# Antibody replacements against a DUF3253 domain-containing protein

The target is a DUF3253 domain-containing protein from Alphaproteobacteria.

Target sequence: MSETIEDLVFRLASERGLGKTICPTEAAKAAAEQRGEEDWHGRLSDVRAAAVRLARRGKLAVYRKGKPVDPNNFKGIYRIGLPAPDAADETEPEAEAVITDAERSDGGDD

Starting antibody Fv, numbered sequentially along each chain: VH: QVQLQESGPGLVKPSQTLSLTCSFSGFSLSTIGTGIGWIRQPSGKGLEWLAHIFYDDDKDYNPSLKSRLTISKDTSKNQVSLKITSVTAADTAVYFCARIAKGFLRLDSWGQGTLVTVSS VL: DIQMTQSTSSLSASVGDRVTITCRASQSIGKGLNWYQQKPGKAVKLLIYWASILQSGVPSRFSGSGSGTDYTLTISSLQQEDFATYFCQQVVSVPWTFGQGTKLEIK

Co-folded model of the target and the binder:
Amino acid sequence: MSETIEDLVFRLASERGLGKTICPTEAAKAAAEQRGEEDWHGRLSDVRAAAVRLARRGKLAVYRKGKPVDPNNFKGIYRIGLPAPDAADETEPEAEAVITDAERSDGGDD
Amino acid sequence: QVQLQESGPGLVKPSQTLSLTCSFSGFSLSTIGTGIGWIRQPSGKGLEWLAHIFYDDDKDYNPSLKSRLTISKDTSKNQVSLKITSVTAADTAVYFCARIAKGFLRLDSWGQGTLVTVSS
Amino acid sequence: DIQMTQSTSSLSASVGDRVTITCRASQSIGKGLNWYQQKPGKAVKLLIYWASILQSGVPSRFSGSGSGTDYTLTISSLQQEDFATYFCQQVVSVPWTFGQGTKLEIK
Repeated sequence: MSETIEDLVFRLASERGLGKTICPTEAAKAAAEQRGEEDWHGRLSDVRAAAVRLARRGKLAVYRKGKPVDPNNFKGIYRIGLPAPDAADETEPEAEAVITDAERSDGGDD
Repeated sequence: QVQLQESGPGLVKPSQTLSLTCSFSGFSLSTIGTGIGWIRQPSGKGLEWLAHIFYDDDKDYNPSLKSRLTISKDTSKNQVSLKITSVTAADTAVYFCARIAKGFLRLDSWGQGTLVTVSS
Repeated sequence: DIQMTQSTSSLSASVGDRVTITCRASQSIGKGLNWYQQKPGKAVKLLIYWASILQSGVPSRFSGSGSGTDYTLTISSLQQEDFATYFCQQVVSVPWTFGQGTKLEIK
């Protein structure tokens, strides 16, 4: 069973790892290769659509000039990568003011 | 202050449509990458993902139930609804909604669940 | 569908113990795995996402590791409030499947 372009893009970006990105050209070339196609240019639009869908779901992010951009509204050169962890201890107010899930229980604890 | 609460009918007869509502506060479903998911847990069993809806109305359904499920949102009311048609006893479960936080499809805040029993 | 297997359904331990809970995927899921804690009658709580990243507000005694098909959740010094059922979940392909759970009980 062949890998969808969406699954391929997700796998390539995930293999690249946190804090790093892939370019659409390398994903398009990989997609063409899997399909026995010599010309990868026709896959660039498919890669873009996959990247947009993955970013809308928060599975990846679209980056321009090293910064994540709105996947529904961007133009020009872009890269694709894992999103930055945004819930890990990055917000000091969250660490002190957050209502924890344990506090949300209706008193049916233990 | 993220809070989610499920509401539903408690008891539903076979062949009817089960309607569930997730009401939430402390966040907006307008943030890129956020969403609401529905998960259920039959008594004494594991967790089963049912459906997700994201801030831009993009949706996914569990393929085993896809023809019976409809998820929708009302961002202005901070509500997400799930409908399950043609219910049977197999749909008896505790139903949870949860926020999908931006990034990694993590369900980082869950409601306490609402029991729905399908019985004649 | 990707099946998630937690081979141990129940595990007994004492306060202060180091506890390891395992999870195996039926195919490679890379780092696309999250861990959750459930206590009876309570909302489910996210502990670890992307195999090893600690969720904000979760005690540092919790950690996760693994890549590919084999994953572990470790509690370095078990506390009384840690007795619960623990679930893994893959987040790489629909349906987003969960493991069956591992119940951690007081010895």

All structures and binding outcomes here are computed, and none has been checked by experiment.

## Step 1: heavy F104->Y

If heavy F104->Y is made, would you expect a stronger or weaker binder?

Prediction: Weaker, so the starting design remains the baseline.

In CDR-H3, heavy F104 rests against target L18, P83, A84 and P85 and shares a backbone hydrogen bond with target G58. The tyrosine variant cannot be placed reliably. Its added hydroxyl may suit this nonpolar patch poorly.

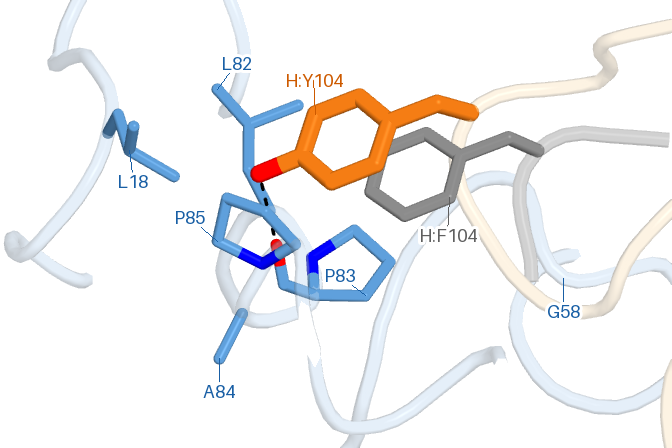
Heavy F104->Y, with the old side chain gray, the new one orange, and target residues including L18, G58 and P83 blue. Only one of the repeated predictions is pictured each time, with dashes for its possible hydrogen bonds; a bond that most other predictions lack is treated as absent in the text.

## Step 2: heavy G103->T

Tighter or looser predicted binding after heavy G103->T?

Prediction: Much tighter. This variant becomes the baseline.

Glycine only grazes target G58 and P83, whereas threonine packs against P83. The antibody shifts, and heavy Y55 loses its contact with target R56. Threonine may help both by covering the proline and by making CDR-H3 less flexible.

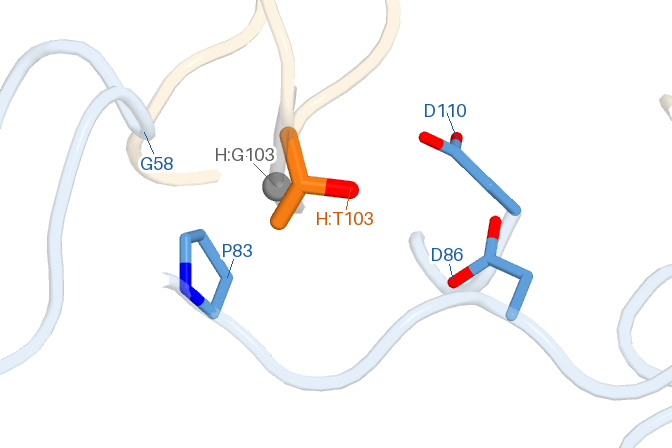
Heavy G103->T with target G58, P83 and D86.

## Step 3: heavy R99->Y

Is the heavy R99->Y variant expected to hold the target more tightly?

Prediction: Seemingly not; its grip loosens greatly. The baseline stands.

Heavy R99 has no consistent target contact, yet tyrosine here leaves no dependable model of the complex. Contacts do not explain the loss, though the arginine may support the base of CDR-H3.

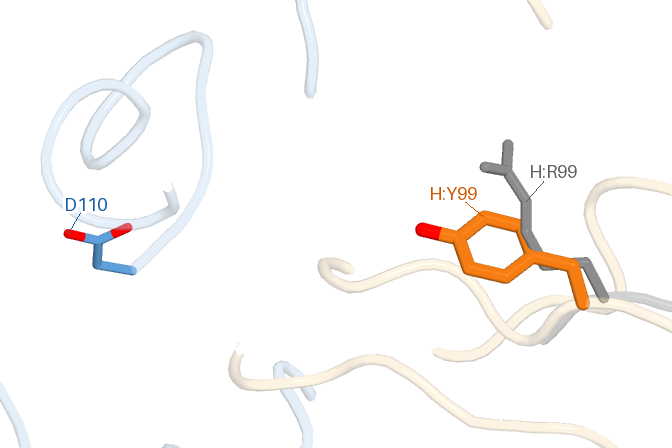
Heavy R99->Y with target D110.

## Step 4: heavy R106->I

How would you summarise the predicted effect of heavy R106->I?

Prediction: Sharply reduced binding. Arginine stays.

Heavy R106 forms a salt bridge with target D86 in the starting design but only brushes it in the baseline. With isoleucine, the antibody's placement is uncertain. A positive charge may matter near this acidic stretch even without close contact.

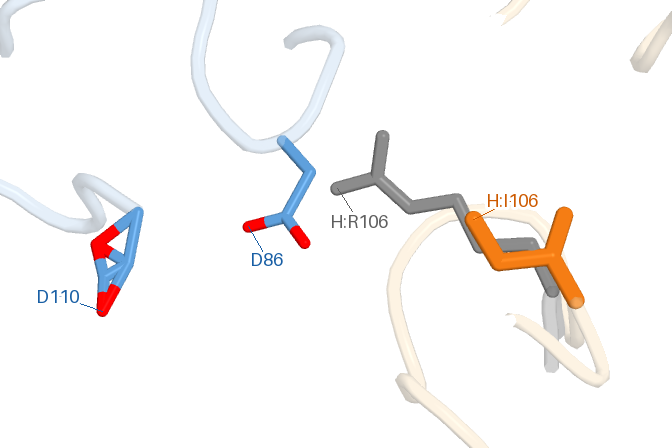
Heavy R106->I with target D86 and D110.

## Step 5: heavy F54->D

Does heavy F54->D sacrifice, preserve or improve computed binding strength?

Prediction: Much strength is sacrificed. Phenylalanine stays.

In CDR-H2, heavy F54 lies against target R57. Aspartate could in principle pair with that arginine, but no convincing complex emerges. The ring probably offers more than another charge beside the acidic heavy D56 and D58.

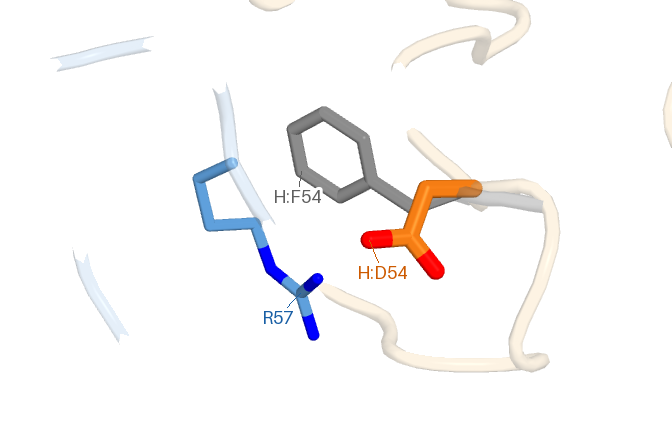
Heavy F54->D, overlaid on the earlier design's pose, with target R57.

## Step 6: light G30->L

Does light G30->L bring about stronger predicted binding than the baseline's?

Prediction: Yes, stronger binding results. The replacement is carried forward.

Glycine at this CDR-L1 position makes no lasting contact, while leucine reaches F10 and R11 on a target helix. The antibody shifts, and light V92 also meets target F10. Burying more of that aromatic ring likely contributes to the gain.

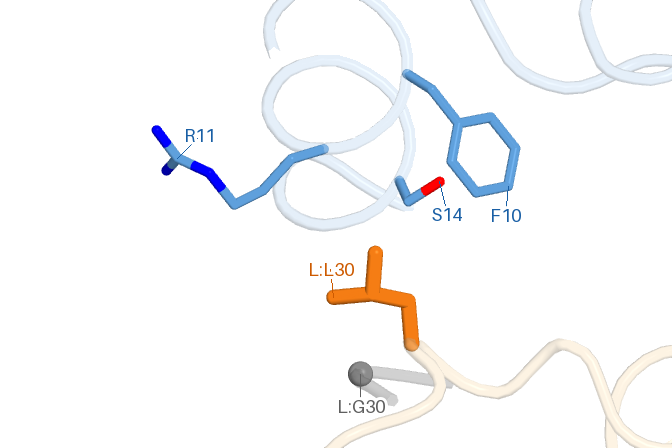
Light G30->L with target F10, R11 and S14.

## Step 7: light Y49->K

If light Y49->K is made, would you expect a stronger or weaker binder?

Prediction: Far weaker. The baseline is unchanged.

Light Y49, a framework residue, hydrogen-bonds to the backbone of target D86. Lysine loses that bond and only skims target P85. The pose moves and heavy F104 gains packing against P85, apparently too little to make up for the tyrosine.

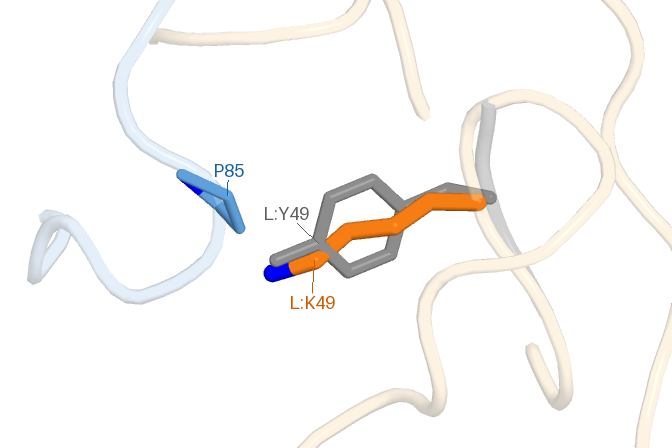
Light Y49->K with target P85, the old binder overlaid on the new pose.

## Step 8: heavy D56->I

Tighter or looser modelled binding after heavy D56->I?

Prediction: Neither, really. Aspartate is retained.

Heavy D56 forms a salt bridge with target R57. Isoleucine instead leans on target R56, while heavy D60 picks up a salt bridge to R57. The new packing and the neighbouring acid seem to compensate for the lost charge.

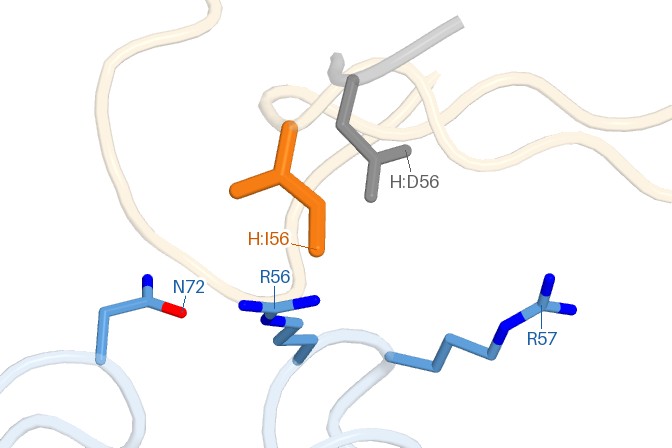
Heavy D56->I with target R56, R57 and N72.

## Step 9: heavy K102->W

Is the heavy K102->W variant expected to hold the target more tightly?

Prediction: Seemingly not; its grip loosens severely. Lysine stays.

Heavy K102 makes only glancing contact with target R57 and G58, and the tryptophan variant has no trustworthy placement. Such light contacts explain little, but the bulky ring may crowd the interface or reshape CDR-H3.

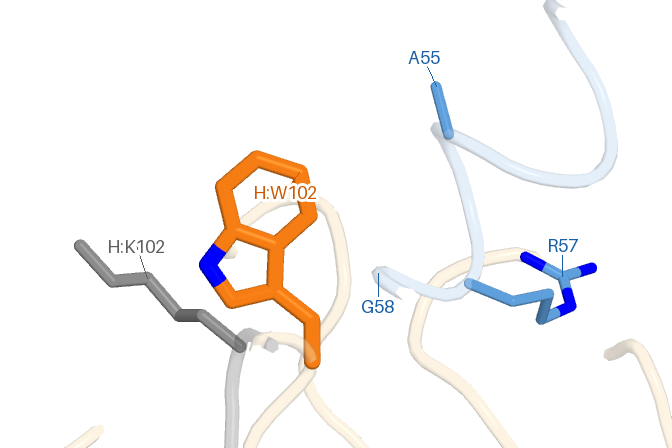
Heavy K102->W, overlaid on the earlier design's pose, with target A55, R57 and G58.

## Step 10: light I53->W

What is the predicted binding consequence of light I53->W?

Prediction: Greatly reduced binding. The baseline keeps isoleucine.

In CDR-L2, light I53 touches both target L18 and P85. Tryptophan keeps only L18, and elsewhere heavy I32 loses its packing against target R56. The larger side chain may disturb how the whole antibody sits.

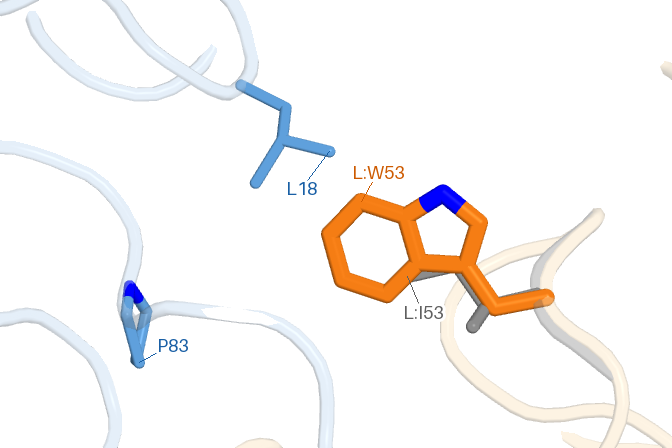
Light I53->W with target L18 and P83, the old binder overlaid on the new pose.

## Step 11: heavy F104->Y

On the current baseline, does heavy F104->Y sacrifice, preserve or improve computed binding strength?

Prediction: Strength is sacrificed, as in step 1. Phenylalanine stays.

Tyrosine keeps the backbone bond to target G58 and the packing against target P83. It adds contact with target L82 and a hydrogen bond to the P83 backbone, but gives up target L18 and A84. The extra bond apparently does not repay the lost nonpolar contacts.

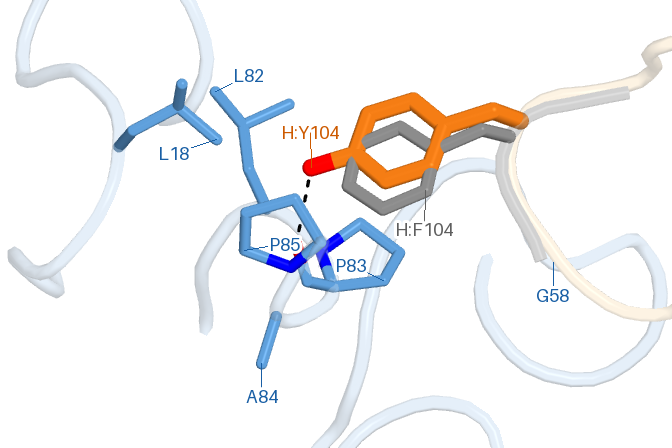
Heavy F104->Y with target L18, G58, L82, P83 and A84.

## Step 12: light V92->L

Does light V92->L bring about stronger predicted binding than the baseline's?

Prediction: No; binding roughly matches the baseline, which keeps valine.

Both side chains at this CDR-L3 position sit against target F10, although the pose shifts. Leucine's extra carbon seems to add little to an existing hydrophobic contact.

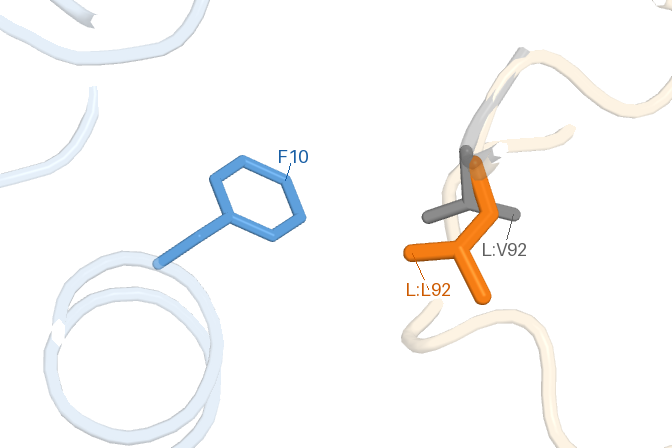
Light V92->L with target F10, the old binder overlaid on the new pose.

## Step 13: light G32->S

If light G32->S is made, would you expect a stronger or weaker binder?

Prediction: Stronger. Serine joins the baseline.

Glycine has no stable target contact, and serine just reaches target F10. That touch hardly explains the improvement. Serine may instead steady CDR-L1 by restricting its backbone.

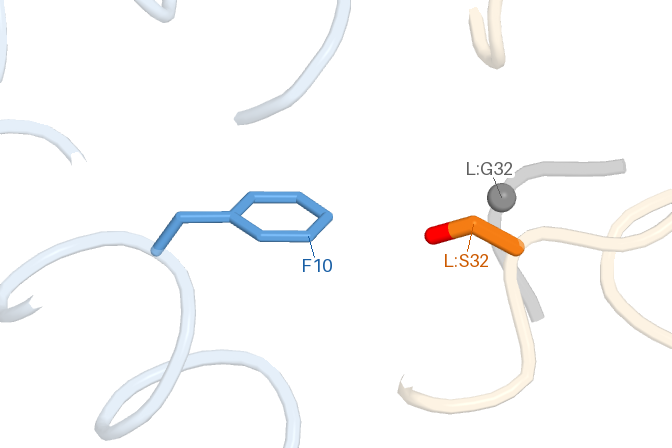
Light G32->S with target F10.

## Step 14: light S32->Y

Tighter or looser predicted binding after light S32->Y?

Prediction: Much looser. Serine is retained.

Where serine grazes target F10, tyrosine packs against it and also hydrogen-bonds to the backbone of target K59. These added contacts do not account for the loss. The position may benefit from a small side chain yet be unable to house a ring without strain.

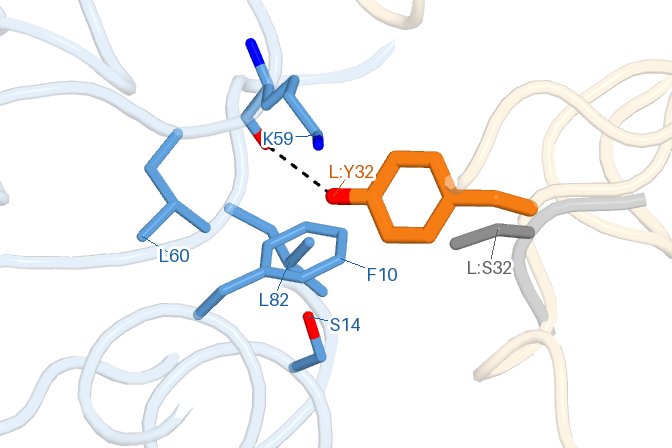
Light S32->Y with target F10, S14, K59 and L82.

## Step 15: heavy I32->V

Is the heavy I32->V variant expected to hold the target more tightly?

Prediction: Seemingly not; its grip stays similar. Isoleucine remains.

In CDR-H1, either residue rests against target R56 and P71. Valine keeps the branched, nonpolar shape, so isoleucine's additional carbon appears dispensable.

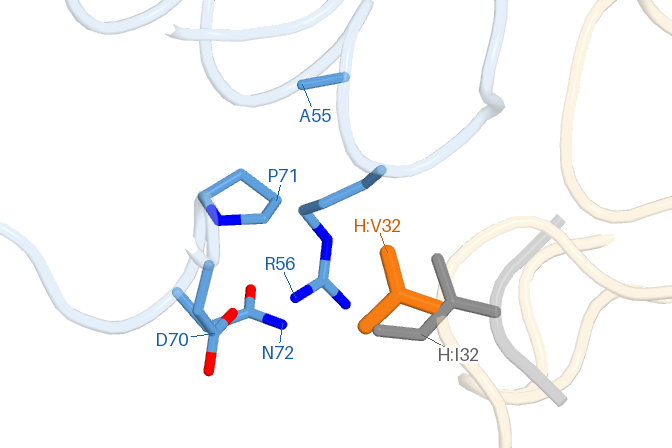
Heavy I32->V with target R56, P71 and their neighbours.

## Step 16: heavy F104->H

How would you summarise the predicted effect of heavy F104->H?

Prediction: Reduced binding. Phenylalanine stays.

Like tyrosine in step 11, histidine keeps the contacts with target G58 and P83, touches target L82 and hydrogen-bonds to the P83 backbone. It also loses target L18. Both more polar rings fare worse, suggesting that hydrophobic contact with L18 matters more than the added bond.

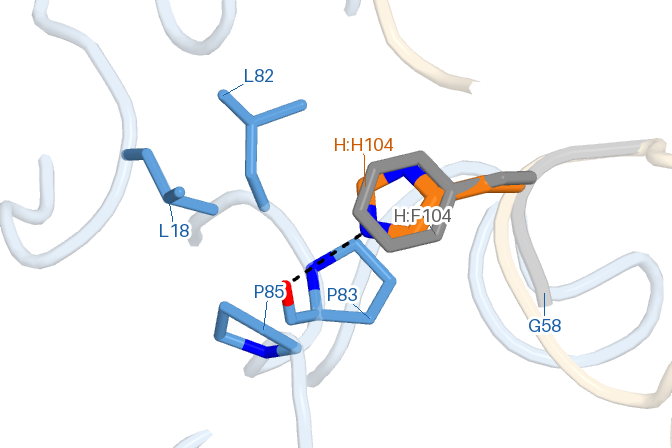
Heavy F104->H with target L18, G58, L82 and P83.

## The resulting design

The best design combines heavy G103->T, light G30->L and light G32->S, and is predicted to bind far better than the start.

Final sequence: VH: QVQLQESGPGLVKPSQTLSLTCSFSGFSLSTIGTGIGWIRQPSGKGLEWLAHIFYDDDKDYNPSLKSRLTISKDTSKNQVSLKITSVTAADTAVYFCARIAKTFLRLDSWGQGTLVTVSS VL: DIQMTQSTSSLSASVGDRVTITCRASQSILKSLNWYQQKPGKAVKLLIYWASILQSGVPSRFSGSGSGTDYTLTISSLQQEDFATYFCQQVVSVPWTFGQGTKLEIK

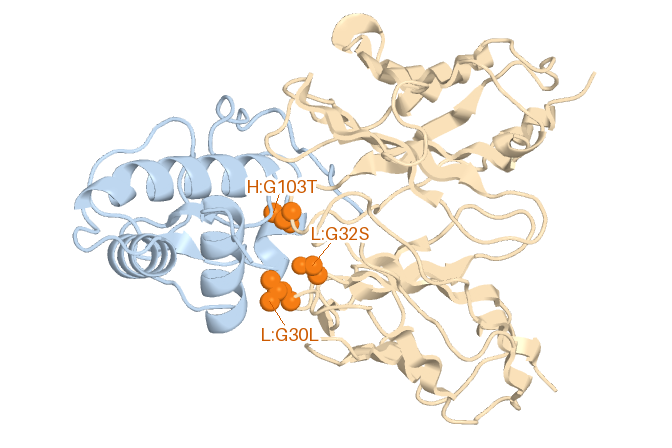
The final complex, with the target pale blue, the binder pale orange, and side chains that differ from the start as orange spheres.

## What this target wants from a binder

The predictions favor closely fitted nonpolar contacts. Heavy T103 and F104 cover target P83, with F104 also touching target L18 and bonding to the backbone of target G58. Light W50 meets target S14, L18 and L82, light I53 spans target L18 and P85, and light L30 extends the interface to target F10 and R11.

They also favor complementary charges alongside packing. Target R56 and R57 take salt bridges from the acidic pair heavy D56 and D58, while heavy I32 and F54 lie against them. Heavy R106 pairs with target D89 in the final model. Heavy I32->V, heavy D56->I and light V92->L are tolerated without a clear gain.

The models prefer a small serine at light 32 and retention of light Y49 and heavy R99. They argue against polar rings at heavy 104, an acid at heavy 54, isoleucine in place of heavy R106, and bulky aromatics at heavy 102, light 32 or light 53.